Editing a nanobody against the clostridial UPF0102 protein DBX63_05305

The target, UPF0102 protein DBX63_05305 from Clostridia: MNRRELGALGEALALRYMQERGFVLLAKNYRALRCEIDLVLRDGKTIVFAEVKTRAASSAYGLGREAVTAAKQRNIAKAAAAYLAAYSLYDACVRFDVLEVDAANNSVTHIPGAFTL

The starting binder, a nanobody (VHH) of 126 residues: QVQLQESGGGLVQAGGSLTLSCAVSGLTSSLKLMGWFRQAPGKEREFVAAISWSGGSTYYTDSVKGRFTISRDNAKNTVFLQMNSLKPEDTAVYYCAATRFNLGELPSFPELYSYWGQGTQVTVSS

In silico complex, binder last:
Amino acid sequence: MNRRELGALGEALALRYMQERGFVLLAKNYRALRCEIDLVLRDGKTIVFAEVKTRAASSAYGLGREAVTAAKQRNIAKAAAAYLAAYSLYDACVRFDVLEVDAANNSVTHIPGAFTL
Amino acid sequence: QVQLQESGGGLVQAGGSLTLSCAVSGLTSSLKLMGWFRQAPGKEREFVAAISWSGGSTYYTDSVKGRFTISRDNAKNTVFLQMNSLKPEDTAVYYCAATRFNLGELPSFPELYSYWGQGTQVTVSS
């Protein structure tokens, strides 16, 4: 399975995981201003922008909990701002989450609010 | 809409103090958060401090904690940045910014701020 196919599998697993937990899908692979958000979801009044990180096999580092870089966070925030403006979501709460997918075990770890100071 | 006007910038010696002001006018009832950002020549605009419009919660970047204080005058729609113990690396154009989005713990992304002032120059000489 190549890297693109693995990423698509990881996003599908992550989306199913979140939908089973009551999140509503608003957009997949949303692109704006040359930036991309893997999943845009709604949890009640909160708009959740989620980054999906997929591993093909388990590692000694567990689920491979690697921090999203500052540059990546800014790019995701840029696309998130465009999304919020395009849909006039000015009163919504905003959150950025990370979904770590272990493709070998079909397991998902949800890290809510991963873009904290 | 919302208009922001900074004032209080200038030249100051290292170790000195300045107070920046941001006068806020227009439809302010929609605002959730006010922030200060700064940009030095050749660098990206960076977060300095933020304050919730209604609740007084404050946020600071690490390099200014203990030296800078953000505050709001409840009666006058004015946000202040008190800058003490200034260093040459604090030299920058300082921008006031405001957002309608409820950002929670995410005050540091300039891309999430909708309204910006014109900027005021702060120069700290050694």

The site combines a helical face of the target (Q73, R74, A77, K78, A81, L84), a strand (C93 to F96) and loop residues including Y90, D91, F115 and L117. The binder meets it mostly through CDR3, with salt bridges from CDR1 residue K32 to target D91 and from framework residue E44 to target R74.

Numbering is sequential along each chain and follows no antibody scheme. Below, residues belong to the binder unless identified as the target's. All structures and binding outcomes here are computed predictions; none is measured.

1. Does binding get worse or better with N102F, P107M and E111W? Far worse, the prediction says. In the starting CDR3, N102 lies against target C93 and shares a backbone hydrogen bond with target V94, P107 rests on target L117, and E111 meets target A77 and K78. The variant cannot be placed reliably. Bulkier side chains or the lost proline may distort the loop, but no single edit can be blamed.

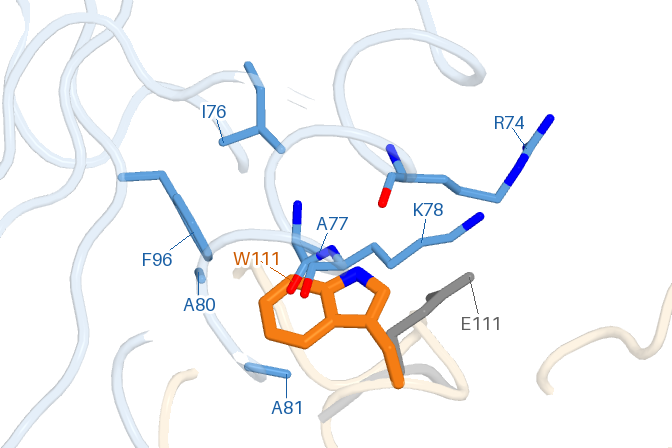
E111W laid onto the earlier pose, with the old side chain gray, the new one orange and target residues, including A77 and K78, blue. Throughout, dashed lines are the polar contacts of just the one model drawn; some don't hold up in repeat predictions, and the text doesn't count them.

2. Does F101M give the target a stronger partner than the running best, still the starting design? No, a weaker one is predicted. F101 in CDR3 sits against target L84 and Y90, whereas methionine keeps only L84. Elsewhere, L106 gains contact with target T116, and K32 loses its salt bridge to target D91. An aromatic ring probably spans the leucine and tyrosine better than a flexible chain does.

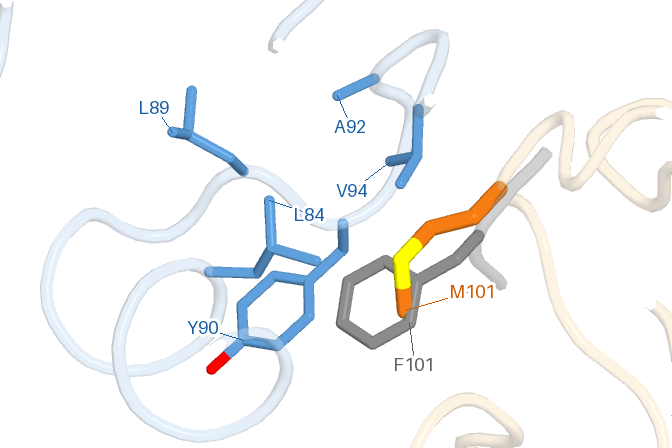
F101M beside target L84, Y90 and V94.

3. What is the likely effect of F101N, F109Y and E111G? A large loss in predicted binding. The edits replace the ring against target L84 and Y90, add a hydroxyl to the ring against target Q73, R74 and A77, and remove the side chain against target A77 and K78. No dependable pose emerges, and their separate costs are unknown.

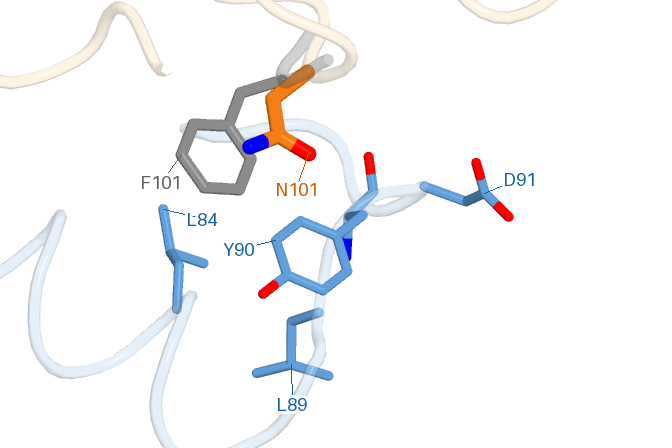
F101N overlaid on the earlier pose near target L84 and Y90.

4. Can L112F be regarded as beneficial for engaging the target? No, it is predicted to make little difference, so leucine stays. L112 in CDR3 touches target A77 and A81. Phenylalanine also reaches target A80, L84 and F96, while F109 loses contact with target R74. The ring apparently fits this hydrophobic patch, but wider contact need not mean a better design.

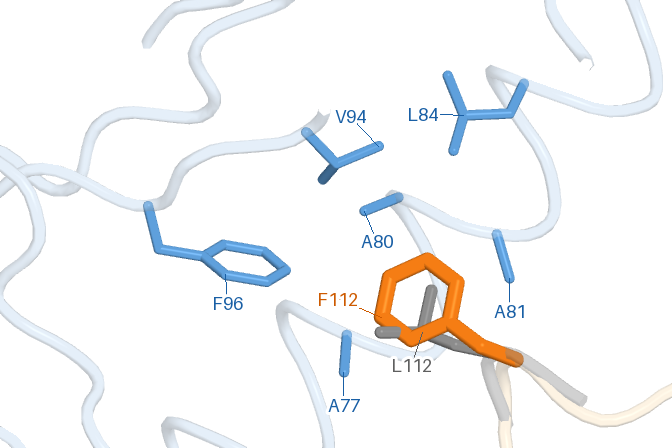
L112F among target A77, A80, A81, L84 and F96.

5. How does binding fare with F101I, L103N and F109I? It is impaired in the prediction. The rings facing target Y90 and the target helix give way to branched aliphatic chains, and L103, which only grazes target V94, turns polar. The variant's placement is uncertain. Lost aromatic packing is a plausible cause, though the edits cannot be separated.

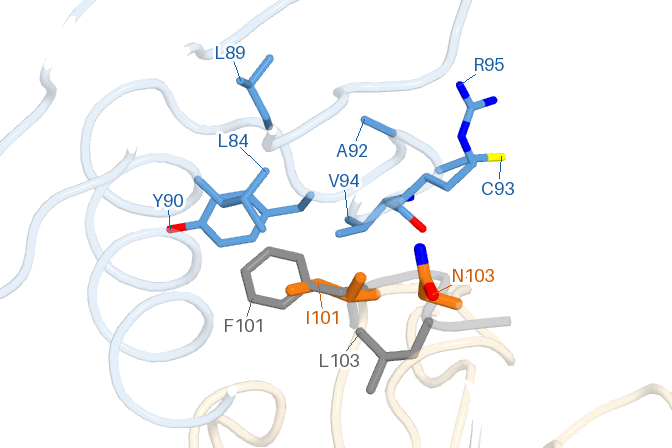
F101I and L103N laid onto the earlier pose near target L84, Y90 and V94.

6. Is binding worse or better with E105F? Worse, according to the model. E105 in CDR3 just brushes target F115 and L117, and phenylalanine brushes only L117. The large hydrophobic group seems to find no useful seat, although such faint contacts do not really explain the loss.

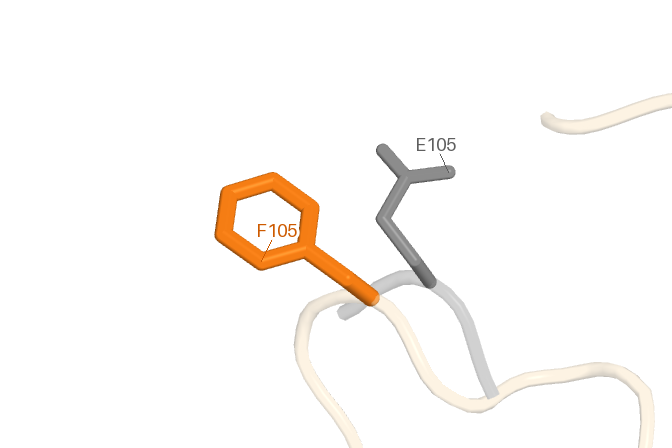
E105F, with no target residue close enough to be drawn.

7. Does E111P make a stronger partner than the running best? No, a much weaker one is expected. E111 lies against target A77 and K78, and with proline there is no trustworthy pose. Proline removes the charge and the backbone NH and restricts the backbone, so it may upset the loop's shape as well as its chemistry.

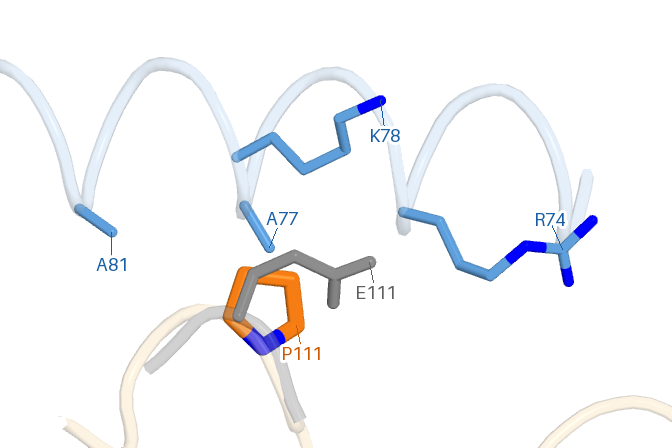
E111P near target R74, A77, K78 and A81.

8. What is E111Q likely to do? It brings a predicted loss in binding. Glutamine is about the size of glutamate, yet the contacts with target A77 and K78 give way to an uncertain placement. This suggests that the negative charge matters, which makes sense near the positive R74 and K78 of the target.

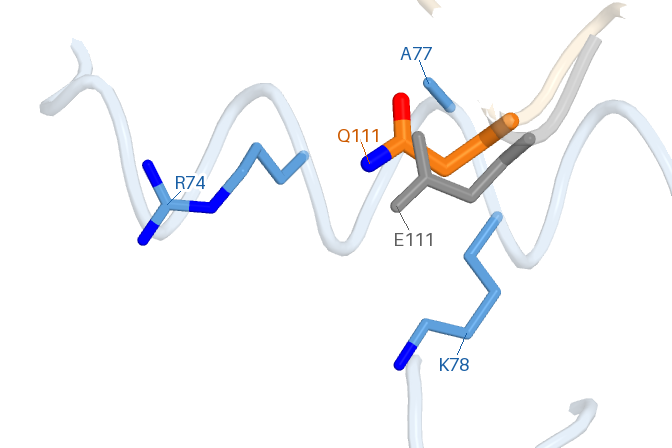
E111Q beside target R74, A77 and K78.

9. Can L112T be considered helpful? No, it is computed to be highly detrimental. Leucine covers target A77 and A81, while the threonine variant finds no reliable position. A short, polar side chain is probably a poor match for these small nonpolar residues.

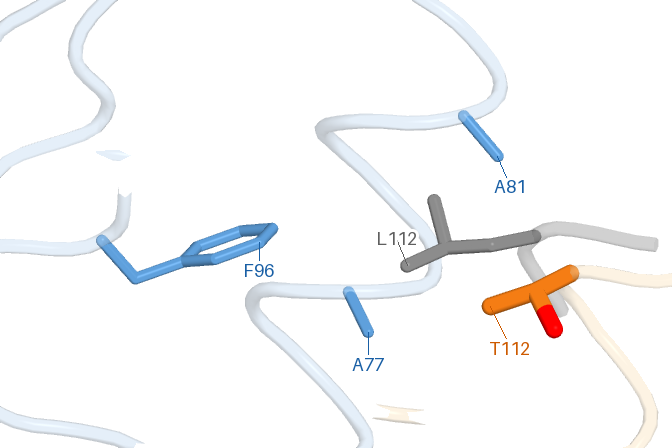
L112T near target A77, A81 and F96.

10. What is the binding outcome of L33I, L106K and S108H? Predicted binding improves, and all three edits enter the running best. Position 33 in CDR1 has no steady target contact before or after. In CDR3, L106 rests on target F96 and F115, whereas lysine lies along target F115 and T116 and hydrogen-bonds to the backbone of target G113. H108 keeps serine's contact with target L117 and adds packing and a hydrogen bond to the backbone at target T116. P107 loses its contact with target L117. The new hydrogen bonds may explain the gain, but no edit can take the credit alone.

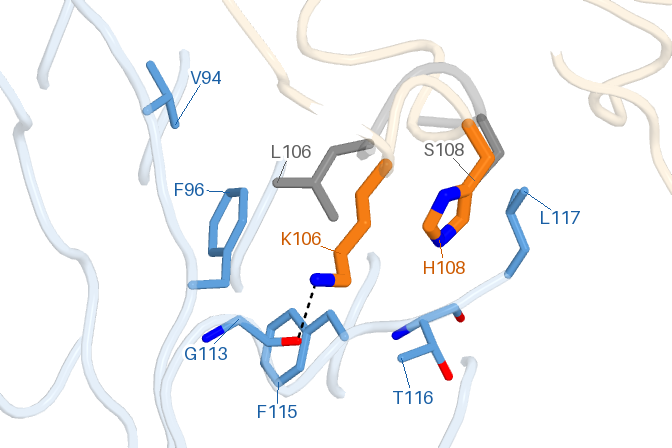
L106K and S108H with target F96, G113, F115, T116 and L117.

11. Does binding get worse or better with E105G? Better, the model predicts, and the edit is carried forward. Glutamate only skims target L117, and glycine has no steady contact. Nearby, H108 gains a hydrogen bond to the backbone of target F115, while K106 loses its bond to target G113. The benefit is probably indirect, with glycine letting the loop settle differently.

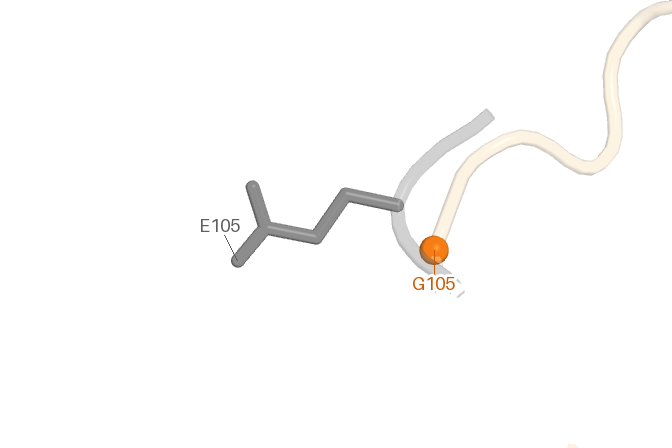
E105G, with no target residue near enough to appear.

12. Does L103E give the target a stronger partner than the running best? No, a far weaker one is predicted. L103 in CDR3 makes only glancing contact with target V94, yet the glutamate variant cannot be positioned with confidence. That contact hardly explains so large a loss. Leucine may support the loop itself, or a charge may be poorly tolerated here.

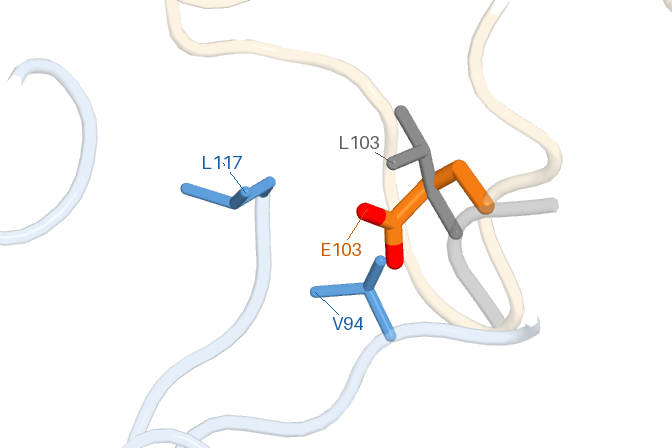
L103E near target V94 and L117.

13. What is the likely effect of R100S, G104A and E111V? A large loss in modelled binding. In the running best, R100 leans on target Y90, G104 has no steady contact, and E111 lies against target R74, A77 and K78, now with a salt bridge to R74. The variant has no dependable pose. Losing that charge would fit round 8, but the other edits may contribute.

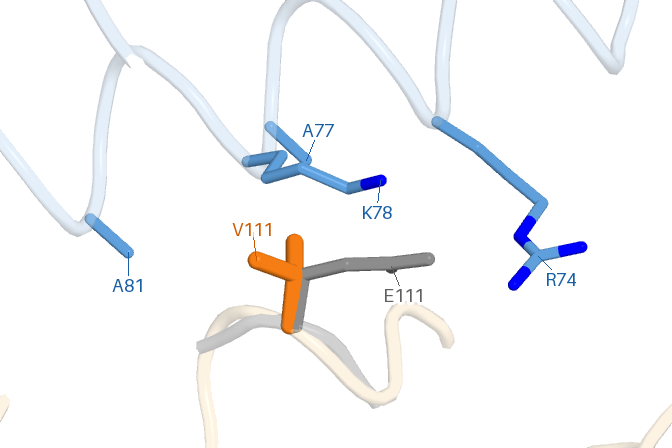
E111V overlaid on the earlier pose beside target R74, A77 and K78.

14. Can L112W be regarded as beneficial? No, it is predicted to be strongly detrimental. L112 now nestles against target A81 and F96, and tryptophan leaves the placement unresolved. Since phenylalanine is tolerated in round 4, albeit in an earlier design, tryptophan probably exceeds the available space.

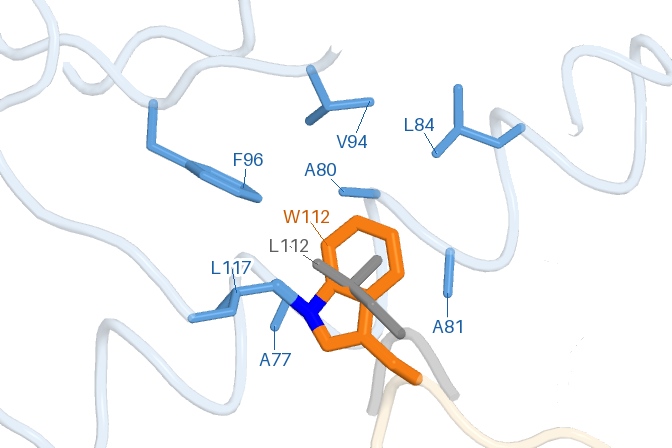
L112W among target A77, A81, L84 and F96.

15. How does binding fare with G104D? It improves in the prediction, and the edit joins the running best. Glycine at this CDR3 position has no steady contact, while aspartate lightly touches target C93, V94 and R95. A negative charge near target R95 may help, but no salt bridge appears, so the reason remains tentative.

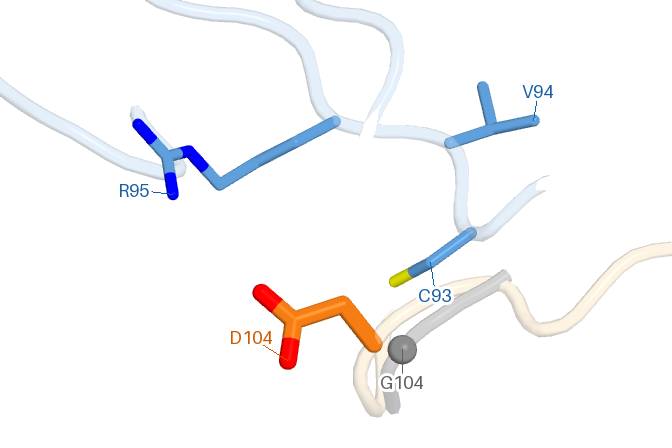
G104D beside target C93, V94 and R95.

16. Is binding worse or better with F101W, L103G and D104E? Far worse, as modelled. F101 fits against target L84, Y90 and V94, while L103 and D104 graze the target strand. The variant yields no reliable pose. Crowding at 101, a slacker loop at 103 or the longer acid at 104 could each contribute.

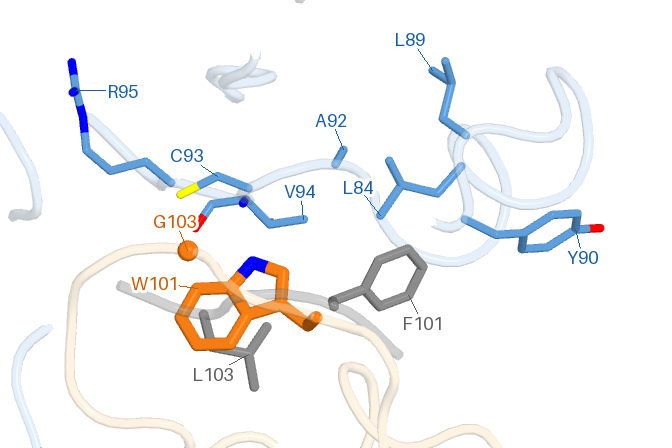
F101W and L103G laid onto the earlier pose near target L84, Y90 and V94.

The overall best is the design from round 15, carrying L33I, G104D, E105G, L106K and S108H. It is predicted to bind far better than the start, and its interface is modelled with confidence.

Its sequence: QVQLQESGGGLVQAGGSLTLSCAVSGLTSSLKIMGWFRQAPGKEREFVAAISWSGGSTYYTDSVKGRFTISRDNAKNTVFLQMNSLKPEDTAVYYCAATRFNLDGKPHFPELYSYWGQGTQVTVSS

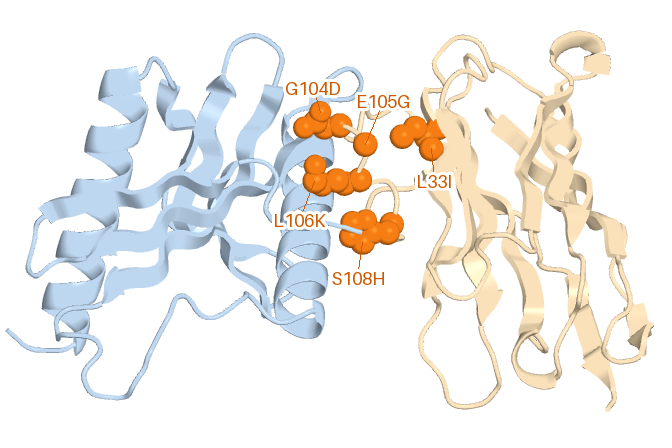
The whole final complex, with the target pale blue, the binder pale orange and side chains that differ from the start as orange spheres.

What does this target want from a binder? Along its helix, the predictions favor acidic and hydrophobic side chains together. E111 and E44 form salt bridges with target R74, the F109 ring covers target Q73, R74, A77 and F115, and leucine or phenylalanine suits position 112 against target A81 and F96. They also favor phenylalanine at 101, against target L84, Y90 and V94. On either side of it, R100 forms a salt bridge with target D91, and the N102 backbone pairs with that of target A92 and V94.

At the target's G113 to L117 loop, the favored design uses polar side chains that can also pack: K106 lies along it, and H108 hydrogen-bonds to its backbone, though these edits are only tested together with L33I. The framework adds F47 against target L117 and a backbone hydrogen bond from R45 to target R74. Where CDR3 makes little contact, the predictions still prefer leucine at 103, aspartate at 104 and glycine at 105. They argue against removing the acid at 111, placing threonine or tryptophan at 112, and using methionine at 101, glutamate at 103 or phenylalanine at 105.